# Side-chain edits in a minibinder against SarZ

The target is the bacterial HTH-type transcriptional regulator SarZ.

Target sequence: MYVENSYLSKQLCFLFYVSSKEIIKKYTNYLKEYDLTYTGYIVLMAIENDEKLNIKKLGERVFLDSGTLTPLLKKLEKKDYVVRTREEKDERNLQISLTEQGKAIKSPLAEISVKVFNEFNISEREASDIINNLRNFVSKNFDYSDKK

Starting binder sequence: HPLSPEEREREKQRSQNALGAWYVREMFYLPTAEMADRYERRARRAEGGGGRTDDDPGLNPNLTPAEYYAHAQEYRDIAQQYLDLAQRFARLAQ

Co-folded model of the target and the binder:
């Protein structure tokens, strides 16, 4: 038992805080081999293999602003996982897509998420229920928009 | 009677491997296979001359049928890698 009979142990927001922090720590240990942060991992997994998208749309997808994404994308570009392509029509409209190496790393990265998930003491049913409840909660309550 | 420590560890390992197999299948294989199916359906419509490429806004528009089939094949190859991974975990769960 992580916590017992405390005011915080019953608080939804504290449960989310602990879950996020501890899950990110687990990923960080596995991601060291690839020299990736958790947010780098999230960005790579969020870009579809056949897709080009701008920074604003990517940020909406992963709940990160452009100030956080720009330096992260530069690091991923240096590693040859992504490419930023300027569209001929609009100089401000940089498009992000995966390189062949970026596509190739997604399978090893998926295996990391399996390793993290296997550390949980839950059943398939419990996992399915948590995933479905959290997807619904996020979709109803959070909407990221970079208004600038 | 109650499980020995060794029997409990073996059951825990089987359960963890079964969970891993389920997770890969649900979170990686199925969505990737669905993308392959979506691209294949669009490729077939584009070949048929029925011509709409805006009926699934999640796909790249305005490609040739050959390019749509190439995207479908890329997703099938990745889906197969995920399926192989899930099957490795499933075998370890037995």
């Amino acid at each position: 038992m992580y916590v017992e009979n405390s005011y915080l142990s019953k608080q939804l927001c504290f449960l989310f805080y602990v879950s996020s922090k501890e899950i990110i720590k687990k990923y960080t240990n596995y991601l060291k081999e690839y020299d990736l942060t958790y947010t780098g991992y999230i960005v790579l997994m969020a870009i579809e293999n056949d897709e080009k998208l701008n920074i604003k749309k990517l940020g909406e997808r992963v709940f990160l602003d452009s100030g956080t994404l720009t330096p992260l994308l530069k690091k991923l570009e240096k590693k040859d996982y992504v490419v930023r392509t300027r569209e001929e029509k609009d100089e401000r409209n940089l498009q992000i897509s995966l390189t062949e190496q970026g596509k190739a790393i997604k399978s090893p990265l998926a295996e990391i998420s399996v390793k993290v998930f296997n550390e949980f003491n839950i059943s398939e049913r419990e996992a399915s229920d948590i995933i479905n409840n959290l997807r619904n909660f996020v979709s109803k309550n959070f909407d990221y928009s970079d208004k600038k | 009677h109650p499980l020995s420590p060794e029997e409990r560890e073996r059951e825990k390992q089987r359960s963890q491997n079964a969970l891993g197999a389920w997770y890969v299948r649900e979170m990686f294989y199925l969505p990737t296979a669905e993308m392959a199916d979506r691209y294949e359906r669009r490729a077939r419509r584009a070949e048929g001359g029925g011509g709409r490429t805006d009926d699934d806004p999640g796909l790249n528009p305005n490609l040739t049928p050959a390019e749509y089939y190439a995207h479908a094949q890329e997703y099938r190859d990745i889906a197969q890698q995920y399926l192989d991974l899930a099957q490795r975990f499933a075998r370890l769960a037995q």

All structures and binding effects described here come from computation, not from measurement.

Mutant 1. With W22F+V24L in place, the target is predicted to be engaged less well than by the starting sequence, which remains the working design. In the binder's first helix, Trp22 lies against target Phe117, Glu124, Ala127 and Ser128, while Val24 touches target Val114. The mutant cannot be placed reliably on SarZ, so its contacts are unknown. Either the smaller ring at 22 or the longer side chain at 24 could be responsible.

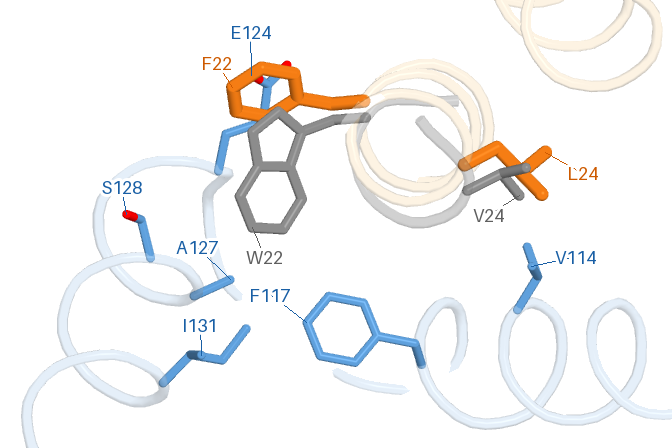
W22F+V24L is laid onto the earlier design's pose, with old side chains gray, new ones orange, and target residues, including Val114, Phe117 and Glu124, blue. Dashes in these pictures mark polar contacts in a single prediction; only those that persist from model to model count as bonds in the text.

Mutant 2. The predicted affinity of I78L+F89Y is an improvement over the working design, and both edits are carried forward. In the binder's second helix, Ile78 only grazes target Asn49, whereas Leu78 rests against target Lys106. Tyr89 preserves the phenylalanine's contact with target Val114 and adds packing and a hydrogen bond to target Glu111. Elsewhere, binder Trp22 gains a hydrogen bond to target Glu124, and binder Glu74 and Gln81 meet target Lys103 and Ser107, respectively. Both the reshaped aliphatic chain and the added hydroxyl may help, but their contributions cannot be separated.

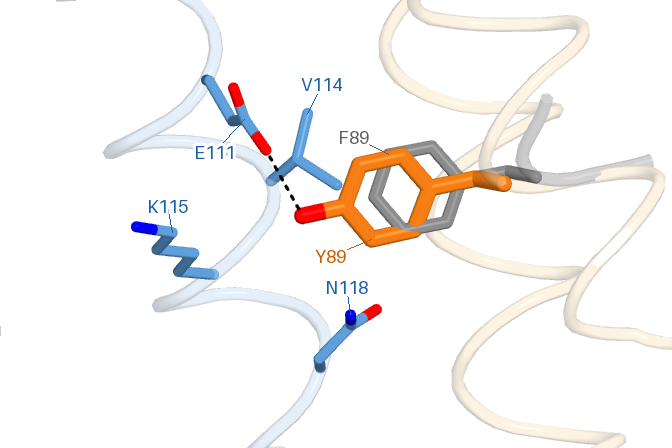
F89Y is shown with target Glu111, Val114, Lys115 and Asn118.

Mutant 3. Y75W is expected to make the binder neither tighter nor looser than the working design, and it is not kept. Tyr75, in the second helix, hydrogen-bonds to Glu48 and Asp50 in a target loop. Tryptophan touches both but bonds only to Asp50. That aspartate also gains a hydrogen bond from binder His71 and loses its contacts with binder Tyr39. The exchanges may roughly cancel, suggesting that either aromatic hydrogen-bond donor suits this acidic loop.

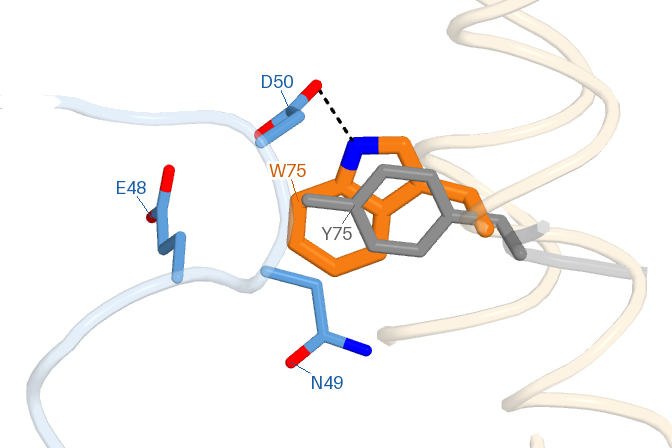
Y75W is shown beside target Glu48, Asn49 and Asp50.

Mutant 4. With L85I in place, the modelled binder engages the target better, and the edit joins the working design. Both side chains sit against target Glu111 from the second helix. Nearby, binder Gln81 gains a hydrogen bond to target Ser107, although binder Gln16 and Trp22 lose theirs to target Asn118 and Glu124. Branching closer to the backbone may adjust the fit between the helices, but the contacts do not clearly explain the gain.

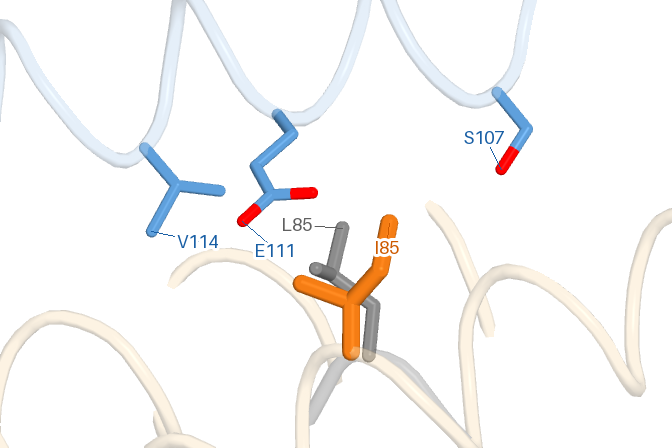
L85I is shown with target Ser107, Glu111 and Val114.

Mutant 5. For A18V, computed affinity declines from that of the working design, so alanine stays. This first-helix position makes only glancing contact with target Glu124 before and after the edit, and the contacts offer no explanation. One possibility is that valine, which favors helices less than alanine does, costs stability here without adding useful packing.

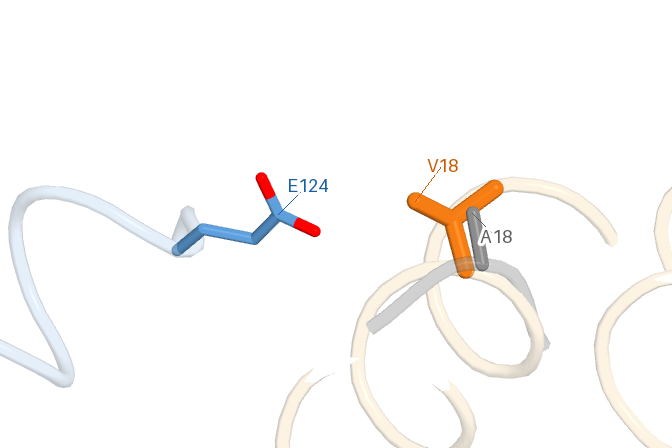
A18V is shown near target Glu124.

Mutant 6. V24F+Q81H is predicted to give a far looser binder than the working design and is set aside. Before the edits, binder Val24 touches target Val114, and binder Gln81 lies against target Ser107 and hydrogen-bonds to it. No dependable arrangement of the mutant complex emerges. A phenyl ring may be too bulky at 24, or histidine may fail to reproduce the glutamine's bond.

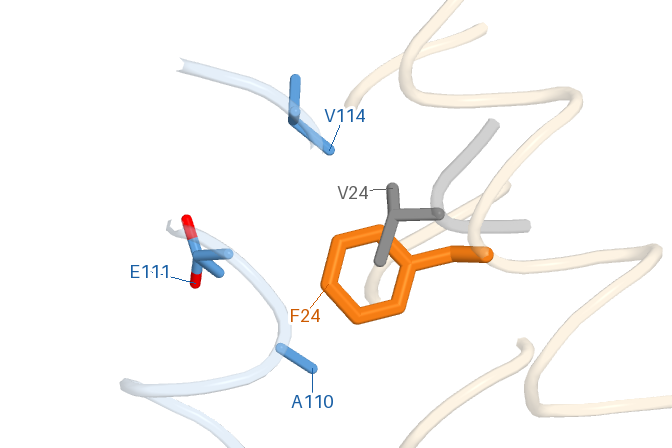
V24F is shown with target Ala110, Glu111 and Val114.

Mutant 7. With E74Q+R88A in place, predicted engagement is worse, and the working design stands. The edits remove salt bridges from the second helix, between binder Glu74 and target Lys103 and between binder Arg88 and target Glu111. Gln74 merely brushes target Asn49 and Lys103, Ala88 makes no lasting contact, and binder Tyr89 loses its hydrogen bond to target Glu111. Lost charge pairing is a likely cause, although this mutant does not show which pair matters more.

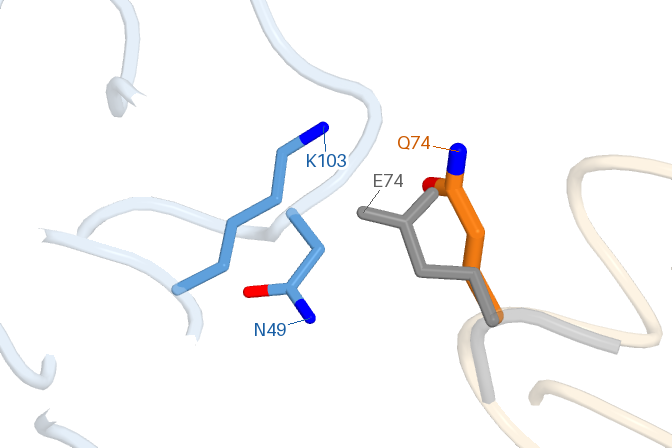
E74Q is shown with target Asn49 and Lys103.

Mutant 8. The computed affinity of G20F falls far below that of the working design, and the edit is dropped. Gly20, in the binder's first helix, lies just within reach of target Val114 and Asn118. The mutant's position on the target is too uncertain for contacts to be assigned. Glycine plausibly lets the helices approach closely, leaving no room for an aromatic ring.

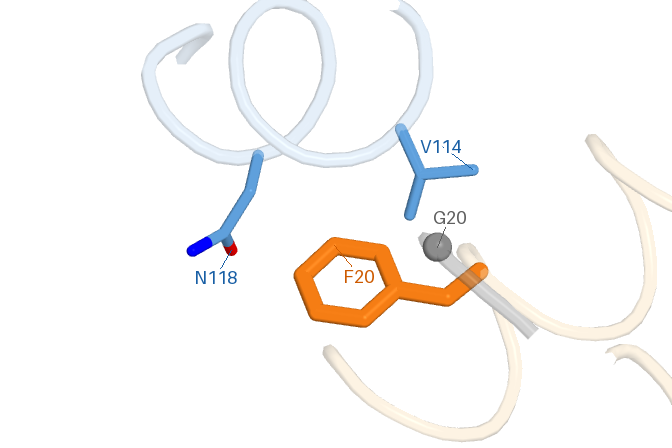
G20F is shown near target Val114 and Asn118.

Mutant 9. M35K is expected to make the binder tighter than the working design and is carried forward. Met35, in the first helix, scarcely reaches target Asp50, whereas lysine forms salt bridges with both Glu48 and Asp50 of the target. An unfavorable approach between binder Glu74 and target Glu100 also disappears. The gain probably comes from presenting a flexible, positively charged side chain to an acidic loop that has little use for methionine.

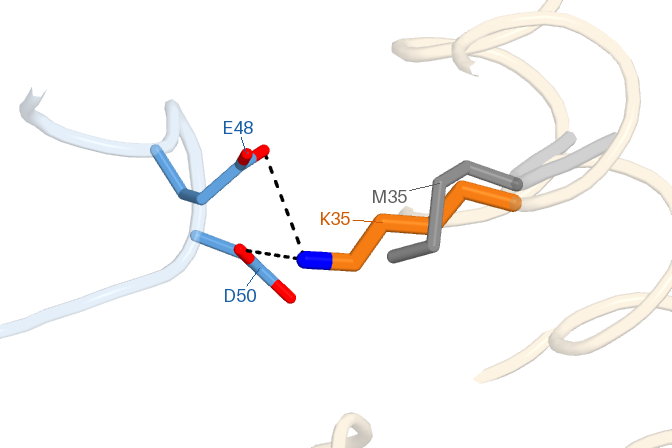
M35K is shown with target Glu48 and Asp50.

Mutant 10. With Y82H in place, the target is predicted to be held less well than by the working design, so tyrosine stays. From the second helix, Tyr82 covers target Ser107 and Ala110, but histidine keeps only the serine contact. Binder Gln16 also stops packing against target Asn118, and binder Glu74 again approaches the like-charged target Glu100. The smaller, more polar ring seems to fit this stretch of target helix less well.

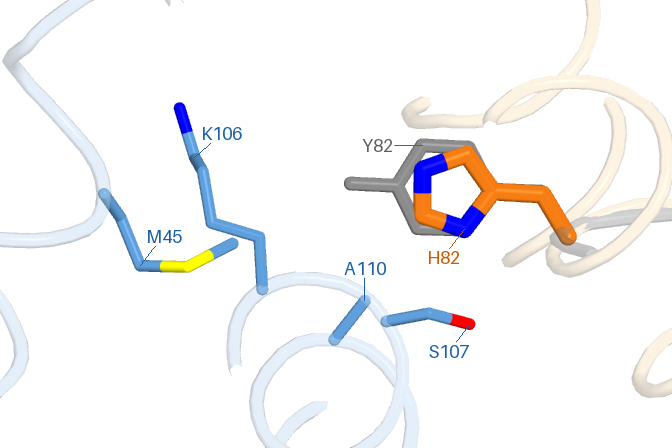
Y82H is shown with target Met45, Lys106, Ser107 and Ala110.

Mutant 11. Predicted affinity for Y75K+I85N drops steeply from that of the working design, and neither edit is kept. Binder Tyr75 hydrogen-bonds to target Glu48 and Asp50 and to the backbone of target Asn49 and Asp50. Lysine replaces this network with a salt bridge to Glu48. Asn85 trades the isoleucine's packing against target Glu111 for a hydrogen bond, and binder Phe28 loses touch with target Met45 and Ser113. The new polar interactions apparently do not repay what is lost, though the cost cannot be divided between the edits.

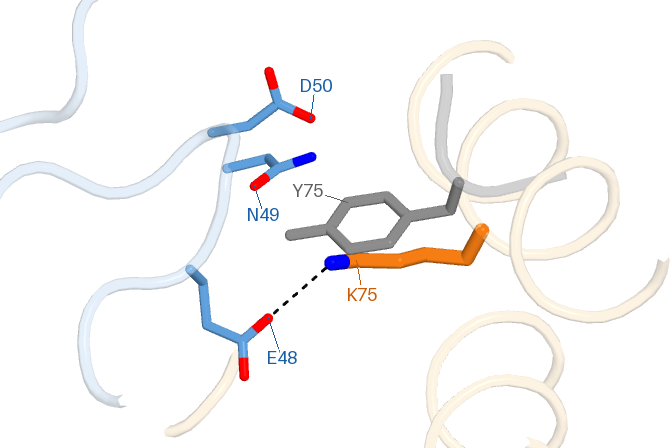
Y75K is shown beside target Glu48, Asn49 and Asp50.

Mutant 12. Q16S+Y82W makes the modelled binder far looser than the working design and is discarded. In the first helix, Ser16 retains the glutamine's hydrogen bond to the backbone of target Asn118 but no longer packs against that residue. Trp82 touches target Ser107 and Ala110, as tyrosine does. Elsewhere, binder Asn17 loses its hydrogen bond to target Asn118, and binder Phe28 loses target Met45 and Ser113. The larger ring may displace its neighbors, or serine may be too short, or both.

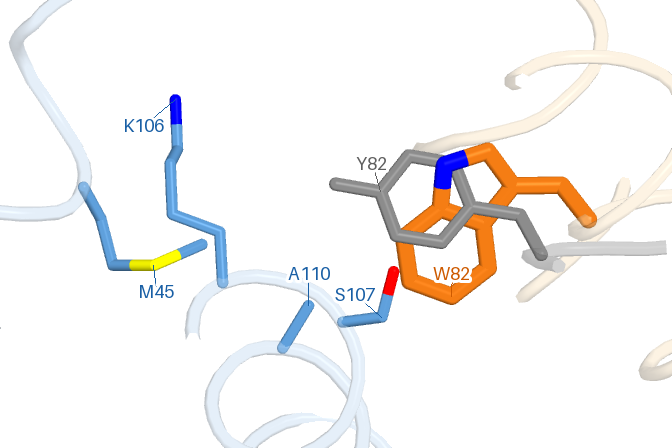
Y82W is shown with target Met45, Lys106, Ser107 and Ala110.

Mutant 13. With F28R+Y82I in place, computed engagement is poorer, and the working design is unchanged. Phe28, in the binder's first helix, nestles against target Met45, Ala110 and Ser113, of which arginine retains only Ala110. Ile82 has no stable target contact at all. This largely uncharged patch appears to prefer broad aromatic faces, although the effect of losing each ring is not isolated.

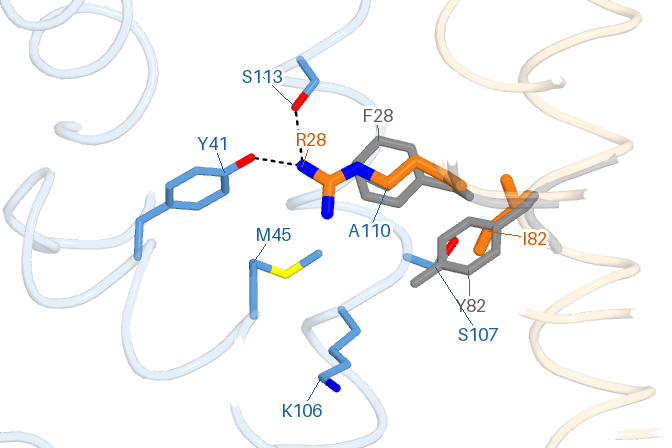
F28R+Y82I is shown with target residues including Met45, Ser107, Ala110 and Ser113.

Mutant 14. For Q16N, predicted affinity shows no real departure from the working design, which keeps glutamine. The shorter amide still packs against target Asn118 and hydrogen-bonds to its backbone. A separate bond to that target residue shifts from the backbone of binder Gly20 to that of binder Asn17. With the interactions so nearly conserved, either amide seems adequate.

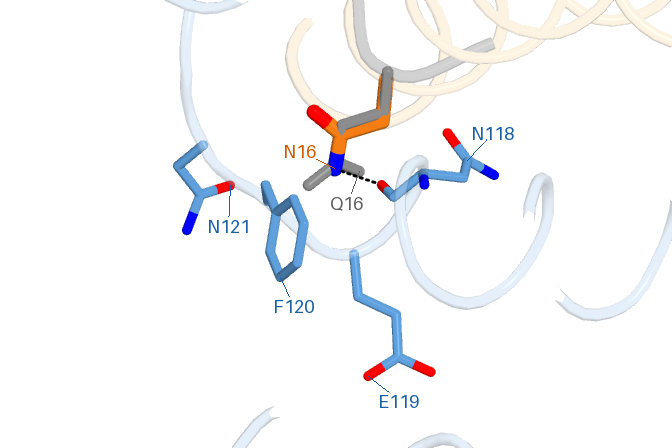
Q16N is shown with target Asn118, Glu119, Phe120 and Asn121.

Mutant 15. L19M+Y89K is expected to loosen binding relative to the working design and is not adopted. In the first helix, Met19 keeps the leucine's contacts with target Phe117 and Glu124 and adds target Ser123. Lys89 only skims target Val114 and Asn118, giving up the tyrosine's packing there and its packing and hydrogen bond with target Glu111. Binder Trp22 and Tyr23 gain hydrogen bonds to the target, while binder Asn17 and Gly20 lose theirs. The missing ring is a plausible cause, but methionine may also contribute.

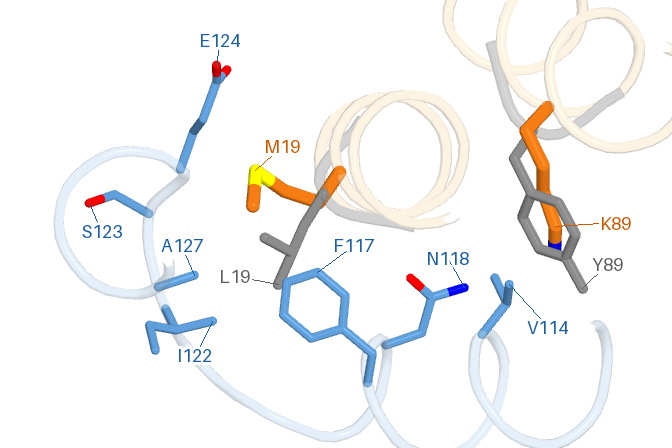
L19M+Y89K is shown with target residues including Val114, Phe117, Asn118, Ser123 and Glu124.

Mutant 16. With E74F in place, the model engages the target less well than the working design does, so glutamate stays. Phe74 lies against target Asn49 and Lys103 but cannot form the glutamate's salt bridge to the lysine. Binder Tyr75 also loses its hydrogen bond to target Glu48, and binder Phe28 its contact with target Met45. In agreement with mutant 7, a negative charge appears valuable here, and added nonpolar surface does not replace it.

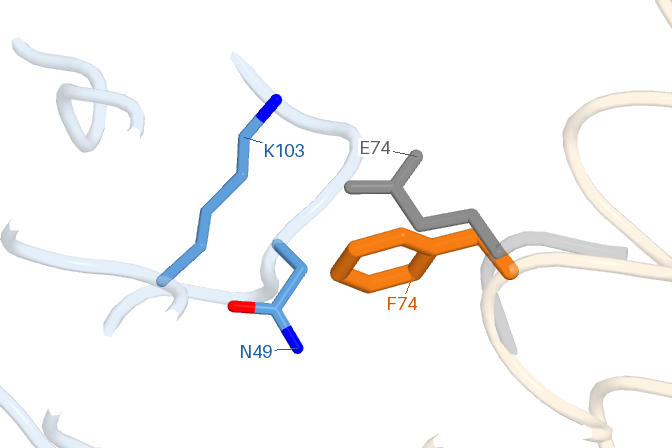
E74F is shown with target Asn49 and Lys103.

Mutant 17. The computed affinity of Q16M+Y82R declines sharply from that of the working design, and both edits are dropped. Met16 still touches target Asn118 but has no side-chain donor for its backbone. Arg82 makes only marginal contact with target Met45, Lys106, Ser107 and Ala110, in place of the tyrosine's packing against the last two. Both losses may contribute, and a new contact between binder Ile85 and target Ser107 evidently does not compensate.

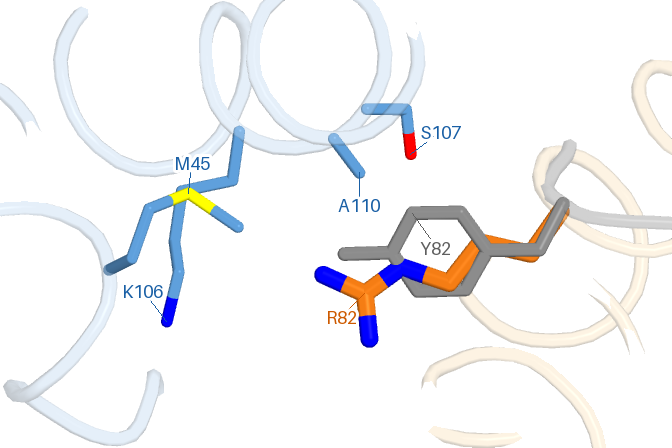
Y82R is shown with target Met45, Lys106, Ser107 and Ala110.

Mutant 18. V24A+H71Y is predicted to give a tighter binder than the working design, and both edits are kept. Ala24 still touches target Val114, and Tyr71, in the second helix, rests against target Asp50 as histidine does. The differences lie elsewhere. Binder Gln16 gains a hydrogen bond to the backbone of target Glu119, binder Tyr75 packs against target Asn49, and binder Phe28 loses target Met45. The backbone bond to target Asn118 moves from binder Gly20 to Asn17. A smaller residue at 24 may let the helix settle, which fits mutants 1 and 6, but neither edit is tested alone.

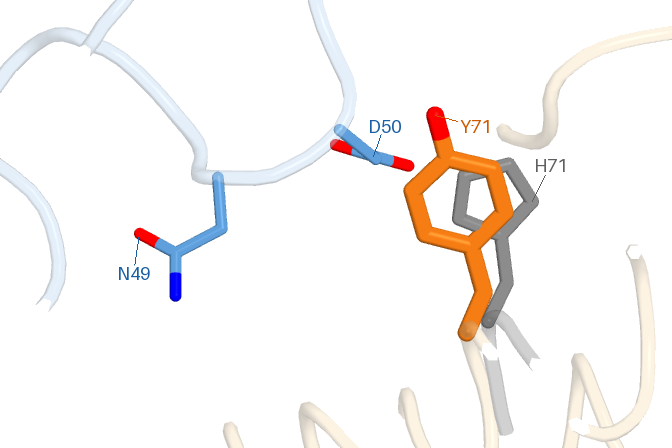
H71Y is shown beside target Asn49 and Asp50.

The best design overall carries V24A+M35K+H71Y+I78L+L85I+F89Y. It is predicted to bind far better than the starting design, and its interface is modelled with confidence.

Final binder sequence: HPLSPEEREREKQRSQNALGAWYAREMFYLPTAEKADRYERRARRAEGGGGRTDDDPGLNPNLTPAEYYAYAQEYRDLAQQYLDIAQRYARLAQ

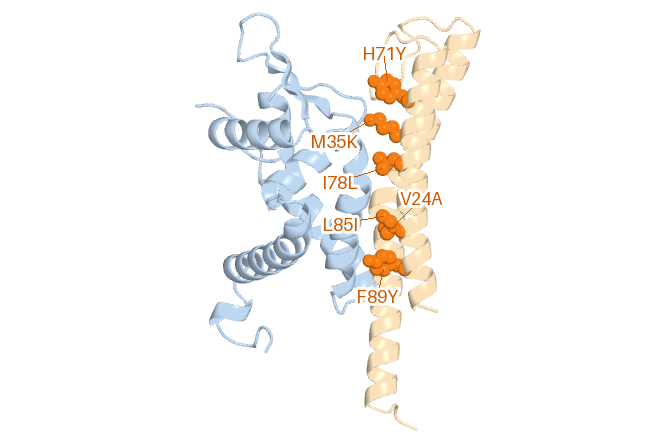
The whole final complex is shown with the target pale blue, the binder pale orange, and side chains that differ from the start as orange spheres.

Against SarZ, the predictions favor a nonpolar face on the binder's first helix. Binder Leu19, Trp22 and Tyr23 gather around target Phe117, binder Met27 meets target Ile131, and binder Phe28 covers target Ala110, Ser113 and Val114. Small residues are preferred near target Val114, with glycine at binder position 20 and, less certainly, alanine at 24. Either glutamine or asparagine serves at position 16, beside target Asn118.

The predictions also favor matching the target's polar groups. Its loop from Glu48 to Asp50 takes a lysine at binder position 35 and an aromatic hydrogen-bond donor at 75, supported by binder Tyr39, Asn60 and Tyr71. Along the second helix, binder Glu74, Gln81 and Arg88 pair with target Lys103, Ser107 and Glu111, respectively. Packing comes from tyrosine at 82, isoleucine at 85 and tyrosine at 89, which in the final model lies against target Val114 and Asn118 without its earlier bond to Glu111.

The binder changes to avoid, on these predictions, are valine at 18, bulk at 20, loss of the negative charge at 74 and replacement of the tyrosine at 82. Paired edits give less direct warnings against enlarging residue 24 and against exchanging the rings at 28, 75 or 89 for flexible, positively charged side chains.